# Shaping a nanobody against 2-oxoacid:ferredoxin oxidoreductase subunit gamma

The target is the gamma subunit of a bacterial 2-oxoacid:ferredoxin oxidoreductase.

Target sequence: MYFDVIMAGFGGQGIQIISQIVVVASINKKLNVTYLPSYGVEKRGGRTNVTIVVSDEEIGSPVVNHPLSVIAMDTIALAKYGPQLTAGGLLIANTSLIPEDSLRLGEVTALGLRCNDEALALGSTKLANMIALGSFVQKLDFLDTGDVEAVLPEVIPDRLKDTIPANIEAIRRGAELARNAVPAV

Starting nanobody: QVQLVESGGGMVQPGGSLRLSCAASGFTLGKRDMSWVRRAPGKGPEWVSYILRVRNIQIYADSVKGRFTISRDNAKNTLYLQMNSLKPEDTALYYCARGPEDDPDIIDYWGQGTQVTVSS

Structure prediction before any mutation:
């Protein structure tokens, strides 16, 4: 099997934490994983993206020019990486920050999710990344929500361990939204 | 008080090696994601290598992959960067950096840096 994803947005959206969750969960499934970050080294507001490749075979390159999937957390991320999607690829787009008419990218499955609004309804906009993660995982064949929930104690910093139940709730909400969604294209 | 102190820089000829150290105090280094960042003359900051708290996963920029190795010694609370096969384009001020726990997408502490100069 082979799969890849580019997760992109700006600093403070928790892209690194959800990317590390996917990495650790994939390692637990005995898969080969590459992790290629491209951080802004500025304070909050810099551009952040991560490329993850997952395979049951050796991975030759962490560079992906036409990803199978993209999680776009803002308009700039969508504009940059949306057009790079492989035909038939998966787009998870945060429509709290991205206009829904921007999801018309041709031959892709686009799921728009109001991640910030849904997270706020659960008690904190800081849960927006977990909404996106849950919706993404719902569309995977090699991970399920149980797999990613199980790694939260390892990935969530010790200081924030009390937030794990809320993060699980957000993951499950994101997965529910993805199961019920009609693709925009 | 959080403090990061880099050392081990210097002048070296192309093809040479250096080992950078970053001594941490005021926190447990092994419980944080850590990175090396460099700033070449006239350029903005460029991340070089990252070590994740989870599973000590090591990540490298393409420009240094295969030549540099990030590691840490939790008993000494110290981060390292072993730099081999150095090139003139590796000339930069090298910083040790720590990300915040509640927003790991940004860097919350930087050291003062150690200069690496690669020239014949």
């Amino acid at each position: 099997m082979y799969f890849d994803v580019i997760m992109a947005g700006f600093g403070g959206q928790g892209i690194q934490i959800i990317s590390q969750i996917v990495v650790v969960a994939s390692i637990n499934k005995k898969l080969n994983v590459t992790y290629l970050p491209s951080y802004g080294v500025e304070k909050r507001g810099g551009r952040t993206n991560v490329t993850i490749v997952v395979s049951d075979e050796e991975i030759g390159s962490p560079v992906v020019n036409h990803p199978l999937s993209v999680i776009a957390m803002d308009t700039i991320a969508l504009a940059k990486y949306g057009p790079q999607l492989t035909a038939g690829g998966l787009l998870i787009a945060n429509t709290s920050l991205i206009p829904e008419d921007s999801l018309r990218l041709g031959e892709v499955t686009a799921l728009g999710l109001r991640c910030n609004d849904e997270a706020l309804a659960l008690g904190s906009t800081k849960l927006a990344n977990m909404i996106a993660l849950g919706s993404f995982v719902q569309k995977l064949d090699f991970l399920d929500t149980g797999d990613v929930e199980a790694v939260l104690p390892e990935v969530i910093p010790d200081r924030l361990k009390d937030t794990i139940p809320a993060n699980i709730e957000a993951i499950r909400r994101g997965a529910e939204l993805a199961r019920n969604a009609v693709p925009a294209v | 008080q959080v403090q990061l102190v880099e050392s081990g820089g210097g002048m070296v000829q192309p093809g040479g090696s250096l080992r950078l150290s970053c001594a941490a105090s005021g926190f447990t280094l092994g419980k944080r994601d850590m990175s090396w960042v460099r700033r070449a003359p006239g350029k903005g900051p460029e991340w070089v290598s990252y070590i994740l708290r989870v599973r000590n996963i090591q990540i490298y920029a393409d420009s240094v992959k295969g030549r540099f190795t990030i590691s840490r010694d939790n008993a000494k609370n110290t981060l390292y960067l072993q730099m081999n096969s150095l090139k003139p384009e590796d000339t930069a001020l090298y910083y040790c950096a720590r990300g915040p726990e509640d927003d790991p997408d940004i860097i919350d502490y930087w050291g003062q840096g150690t200069q690496v100069t690669v020239s014949s």

All structures and binding effects described here are computed predictions, not measurements.

## CDR3 and the target's glycine-rich loop

The first candidate combines V54R, P104L and D105Y, and its predicted binding is far weaker than that of the starting design, which remains the current lead. Originally, binder Val54 rests against target Val24, Glu154 and Val155, and binder Pro104 against target Gln16. Binder Asp105 hydrogen-bonds to the target backbone from Gly14 to Gln16. Tyrosine may fit poorly there, but the candidate cannot be reliably positioned, and no substitution can be singled out.

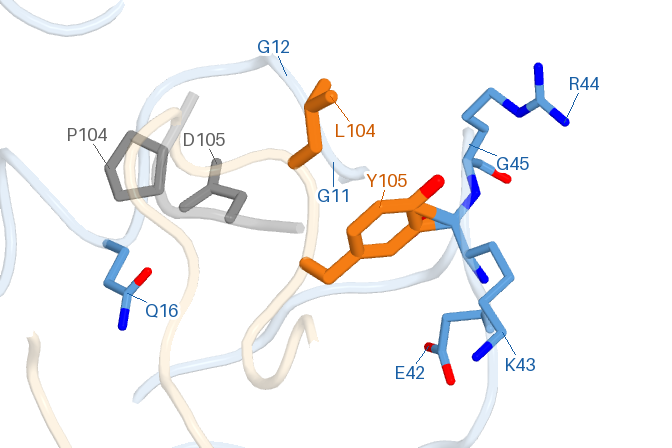
D105Y and P104L near target Gly11, Gln16 and Arg44, with old side chains gray, new ones orange and target residues blue. Dashes in these pictures mark polar contacts in a single prediction; the description keeps to bonds found in a majority of the models.

After R55Y and D105G, predicted affinity is far lower. Binder Arg55 had hydrogen-bonded to target Asn28 and formed a salt bridge with target Glu154. Tyrosine removes its charge, while glycine removes the carboxylate facing the target's loop. Either loss could explain why no dependable complex emerges.

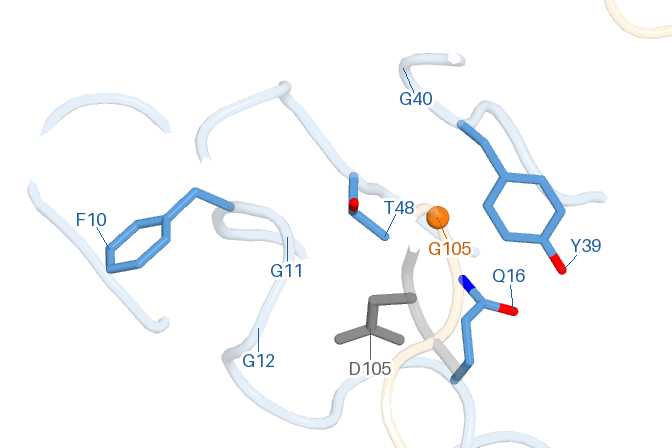
D105G, laid onto the earlier design's pose, near target Gly11, Gly12 and Gln16.

## CDR2 and the surface around target Glu154

Predicted affinity for R55F alone drops sharply, and the binding geometry becomes uncertain. Phenylalanine offers bulk but can reproduce neither the salt bridge to target Glu154 nor the hydrogen bond to target Asn28, suggesting that this site needs more than packing.

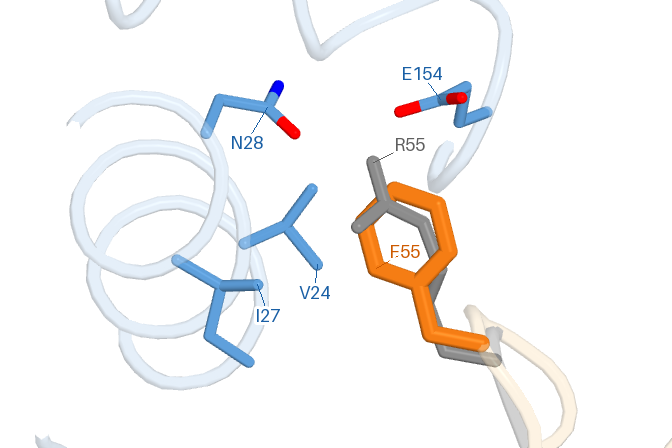
R55F beside target Val24, Asn28 and Glu154.

The next candidate carries R55K and I107P, and its modelled binding is on par with the current lead's, so neither is kept. Binder Lys55 loses the bond to target Asn28 but retains the salt bridge and meets target Val24. Proline at binder position 107 contacts target Tyr39 in place of Val41. Positive charge therefore looks like the important feature at position 55.

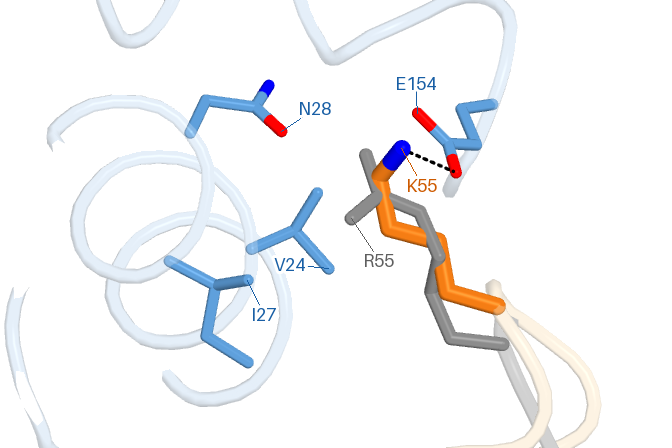
R55K beside target Val24, Asn28 and Glu154.

With D33Q and R53F, computed affinity is much lower. In the current lead, binder Asp33 hydrogen-bonds to target Gln20, and binder Arg53 to the backbone of target Glu154 and Val155. Glutamine changes reach and charge, and a phenyl ring cannot donate hydrogen bonds, but without a trustworthy structure the cause stays open.

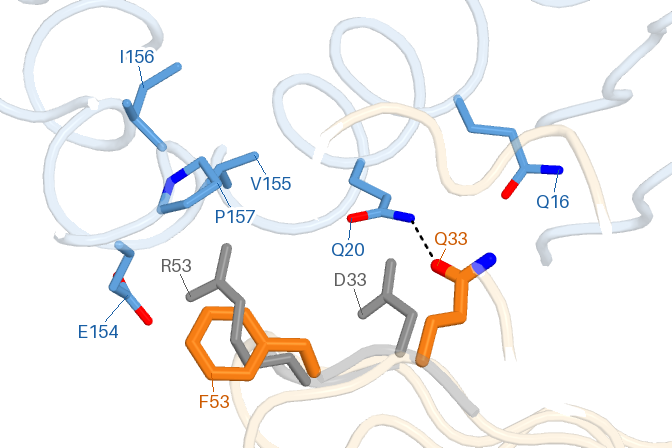
R53F and D33Q near target Gln20, Glu154 and Val155.

Predicted affinity for Y50G with R53K stays about the same, leaving the current lead in place. Binder position 50 gives up its contact with target Tyr39, and binder Lys53 only grazes target Val155, without arginine's backbone bonds. Those contacts appear dispensable, at least in this pairing, which preserves the positive charge.

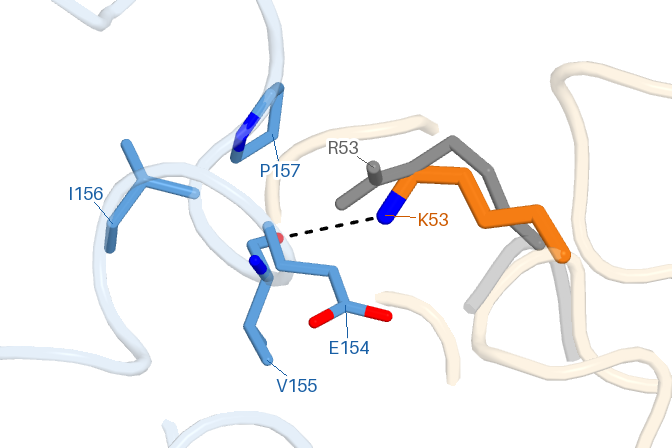
R53K beside target Glu154, Val155 and Pro157.

The R55N candidate is expected to bind far more weakly than the current lead. No reliable placement is found for it. Asparagine is polar but short and neutral, so hydrogen-bonding ability alone seems unable to replace the salt bridge to target Glu154.

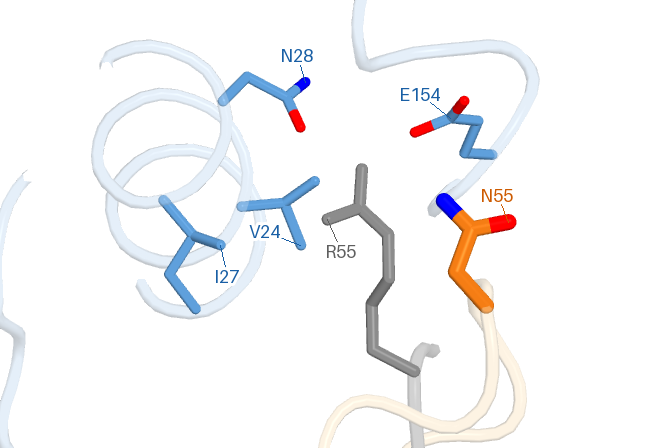
R55N beside target Asn28 and Glu154.

## The CDRs across target Tyr35 and Arg159

After I57F and E101I, modelled affinity is essentially unchanged, and neither is carried forward. Binder Ile57 only brushes target Val23 and Ile27, whereas phenylalanine settles against target Ile27 and Tyr35. Binder Trp47 also picks up target Leu36. Meanwhile, binder position 101 loses its salt bridge to target Arg159 and its packing against target Pro157. The gains and losses may cancel, or each may matter little.

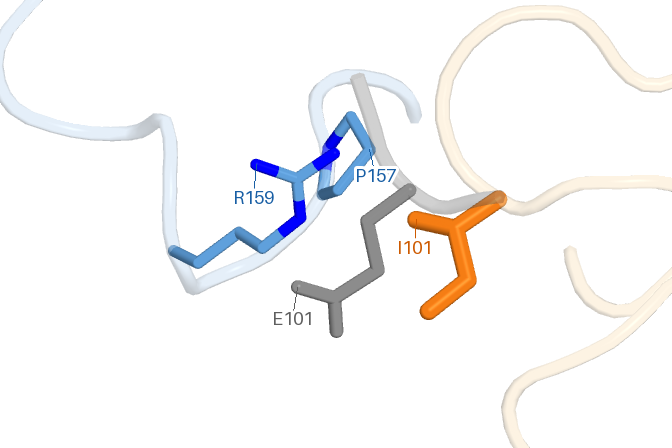
E101I near target Pro157 and Arg159.

Predicted affinity for R55W, I59Y and D105S together falls steeply, with no settled binding geometry. Binder Ile59 had lain against target Tyr35 and Pro37. Its role is obscured here, because the candidate also removes the charges facing target Glu154 and the glycine-rich loop.

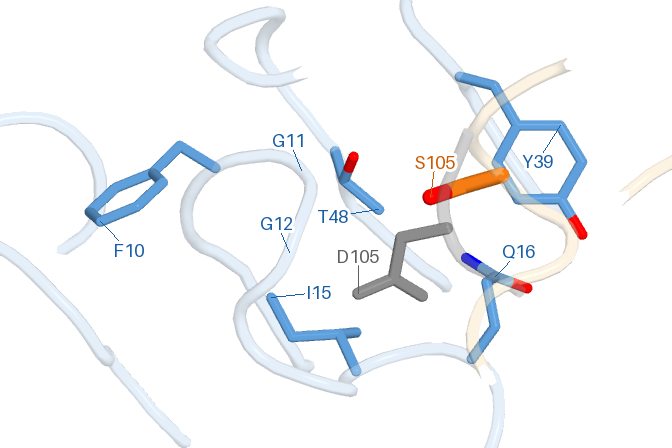
D105S, laid onto the earlier design's pose, near target Gly11, Ile15 and Gln16.

The candidate with L52N, D102Y and P104H has far weaker predicted binding than the current lead. It replaces binder Leu52 against target Gln20, binder Asp102 paired with target Arg159, and binder Pro104 against target Gln16. Losing a salt bridge or proline's rigidity could hurt, but the new contacts are too uncertain to interpret.

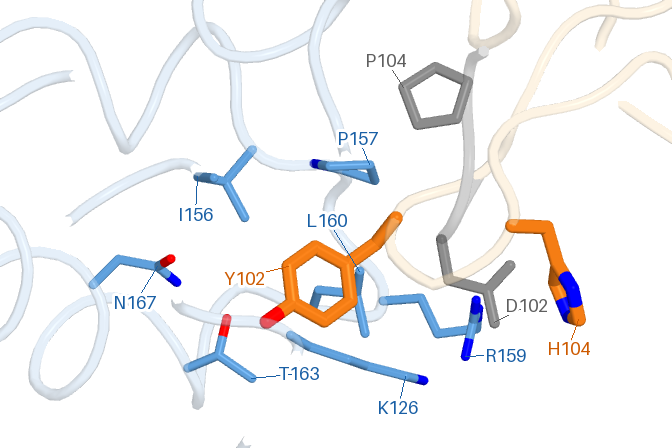
D102Y and P104H, laid onto the earlier design's pose, with target Pro157, Arg159 and Leu160.

## CDR2 along the target helix from Val23 to Asn28

After R32Y and R55F, expected affinity is much lower, and no convincing complex forms. Binder Arg32 had no stable target contact. R55F was already damaging alone, so losing the salt bridge to target Glu154 could account for the result.

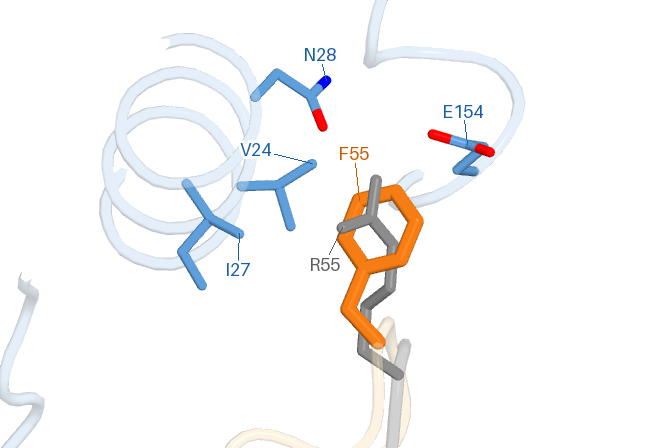
R55F near target Ile27, Asn28 and Glu154.

Predicted affinity for I57M with G99S goes up, and this candidate becomes the current lead. Binder Met57 packs against target Val23, which isoleucine only brushed, perhaps because its flexible, unbranched chain reaches the helix more easily. Binder Ser99 lightly touches target Tyr39, where glycine had no lasting contact, while binder Val54 loses target Val24. Either substitution may supply the benefit.

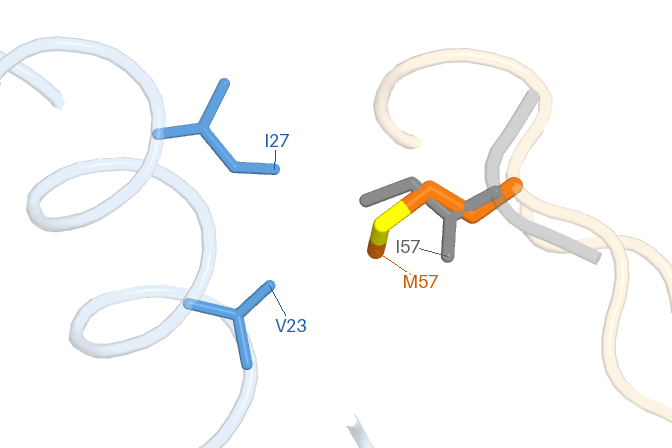
I57M beside target Val23 and Ile27.

The candidate adding R53L and R55E is modelled to bind far more weakly than the current lead, and cannot be placed with confidence. Leucine lacks the groups that binder Arg53 uses to bond to the target backbone. Glutamate at binder position 55 probably turns attraction to target Glu154 into repulsion.

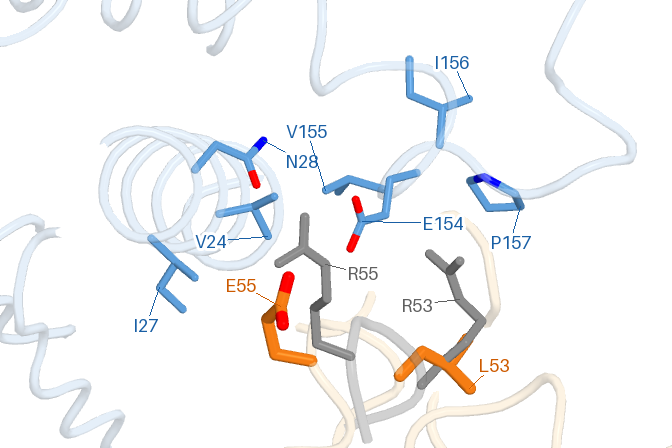
R55E and R53L near target Asn28, Glu154 and Val155.

## The interface edge and the region around target Tyr39

After P100D, predicted affinity is higher, and the substitution joins the current lead. Neither proline nor aspartate makes a persistent target contact, so contacts do not explain the gain. An effect on CDR3 shape or charge is possible.

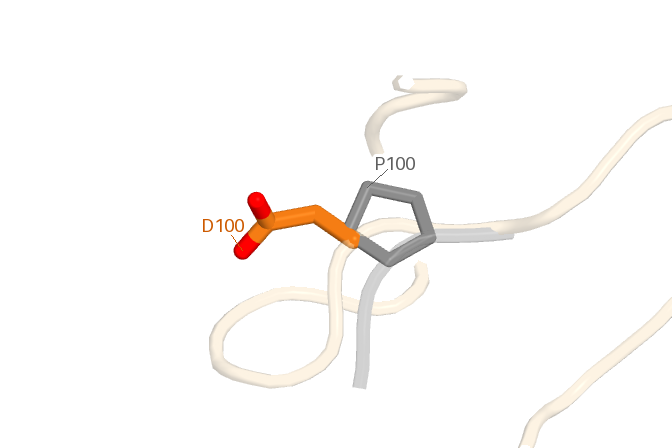
P100D, with no target residue close enough to be drawn.

Computed affinity for Y50F, R55Q and I107N goes down sharply. Binder Phe50 preserves the packing against target Tyr39, and binder position 107 only skims the target before and after. Binder Gln55 hydrogen-bonds to target Glu154 but loses the salt bridge and the bond to target Asn28. Despite added packing by binder Val54 and Asp105, the result again fits a need for positive charge at position 55.

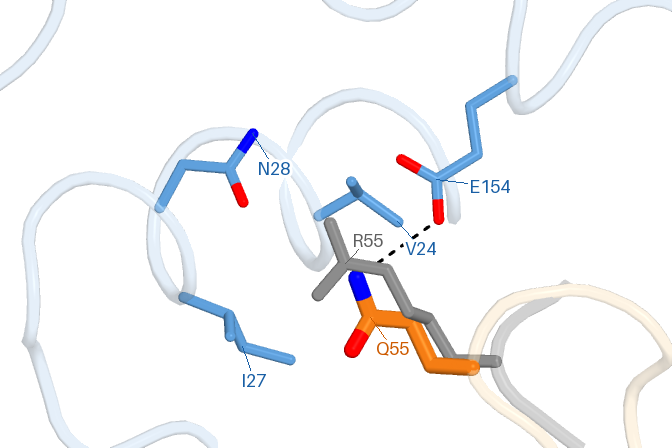
R55Q beside target Asn28 and Glu154.

The candidate with T28K, R32Y and Y50F has stronger predicted binding than the current lead and replaces it. Neither CDR1 position contacts the target steadily, before or after. Binder Phe50, lacking tyrosine's hydroxyl, meets target Pro37 as well as Tyr39. Binder Pro104 gains a backbone hydrogen bond to target Tyr39, and binder Asp105 packs against target Gly11, while binder Arg55, Glu101 and Ile106 each shed some packing. Credit cannot be divided, but the earlier setbacks involving R32Y and Y50F plausibly came from the accompanying loss of Arg55.

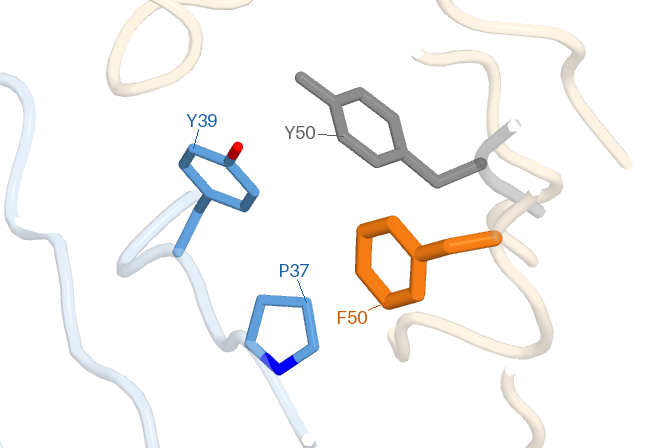
Y50F beside target Pro37 and Tyr39.

After F50Y, R53L and P104W, predicted affinity is far lower, so the current lead stands. Binder Tyr50 keeps target Pro37 and hydrogen-bonds to target Tyr39. Binder Trp104 retains proline's packing against target Gln16 and Ile17 and extends to Gln20, Val155 and Pro157, but loses the backbone bond to Tyr39. Binder Leu53 no longer holds target Val155, and binder Val54 shifts from that residue to target Val24. The bulky tryptophan may displace CDR2, or the loss of Arg53 may release it.

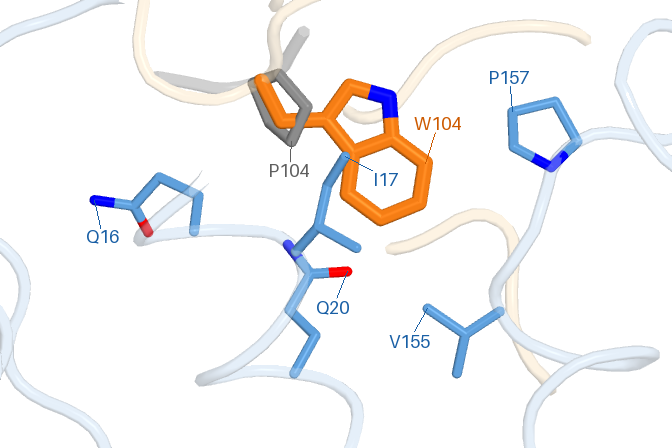
P104W among target Gln16, Ile17, Gln20, Val155 and Pro157.

## The whole interface

The best design carries T28K, R32Y, Y50F, I57M, G99S and P100D, and is predicted to bind far more strongly than the starting nanobody, with a confidently modelled interface.

Final sequence: QVQLVESGGGMVQPGGSLRLSCAASGFKLGKYDMSWVRRAPGKGPEWVSFILRVRNMQIYADSVKGRFTISRDNAKNTLYLQMNSLKPEDTALYYCARSDEDDPDIIDYWGQGTQVTVSS

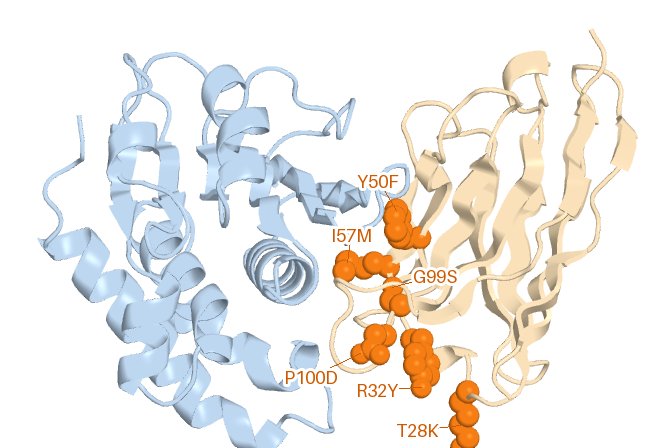
The final complex, with the target pale blue, the binder pale orange and side chains that differ from the start as orange spheres.

The predictions most clearly favor a long, positively charged side chain at binder position 55, facing target Glu154. They also support keeping binder Asp105 against the backbone of the target's glycine-rich loop, with Pro104 beside it, binder Asp102 opposite target Arg159, and arginine or lysine at binder position 53, although that evidence comes only from combined substitutions.

Around these anchors, the favored combination has nonpolar packing from binder Met57 against target Val23 and binder Phe50 against target Pro37 and Tyr39, with aspartate preferred to proline at binder position 100. The predictions argue against neutral or acidic residues at binder position 55 and, more tentatively, against hydrophobic residues at 53, larger ones at 104 and removal of the carboxylate at 105.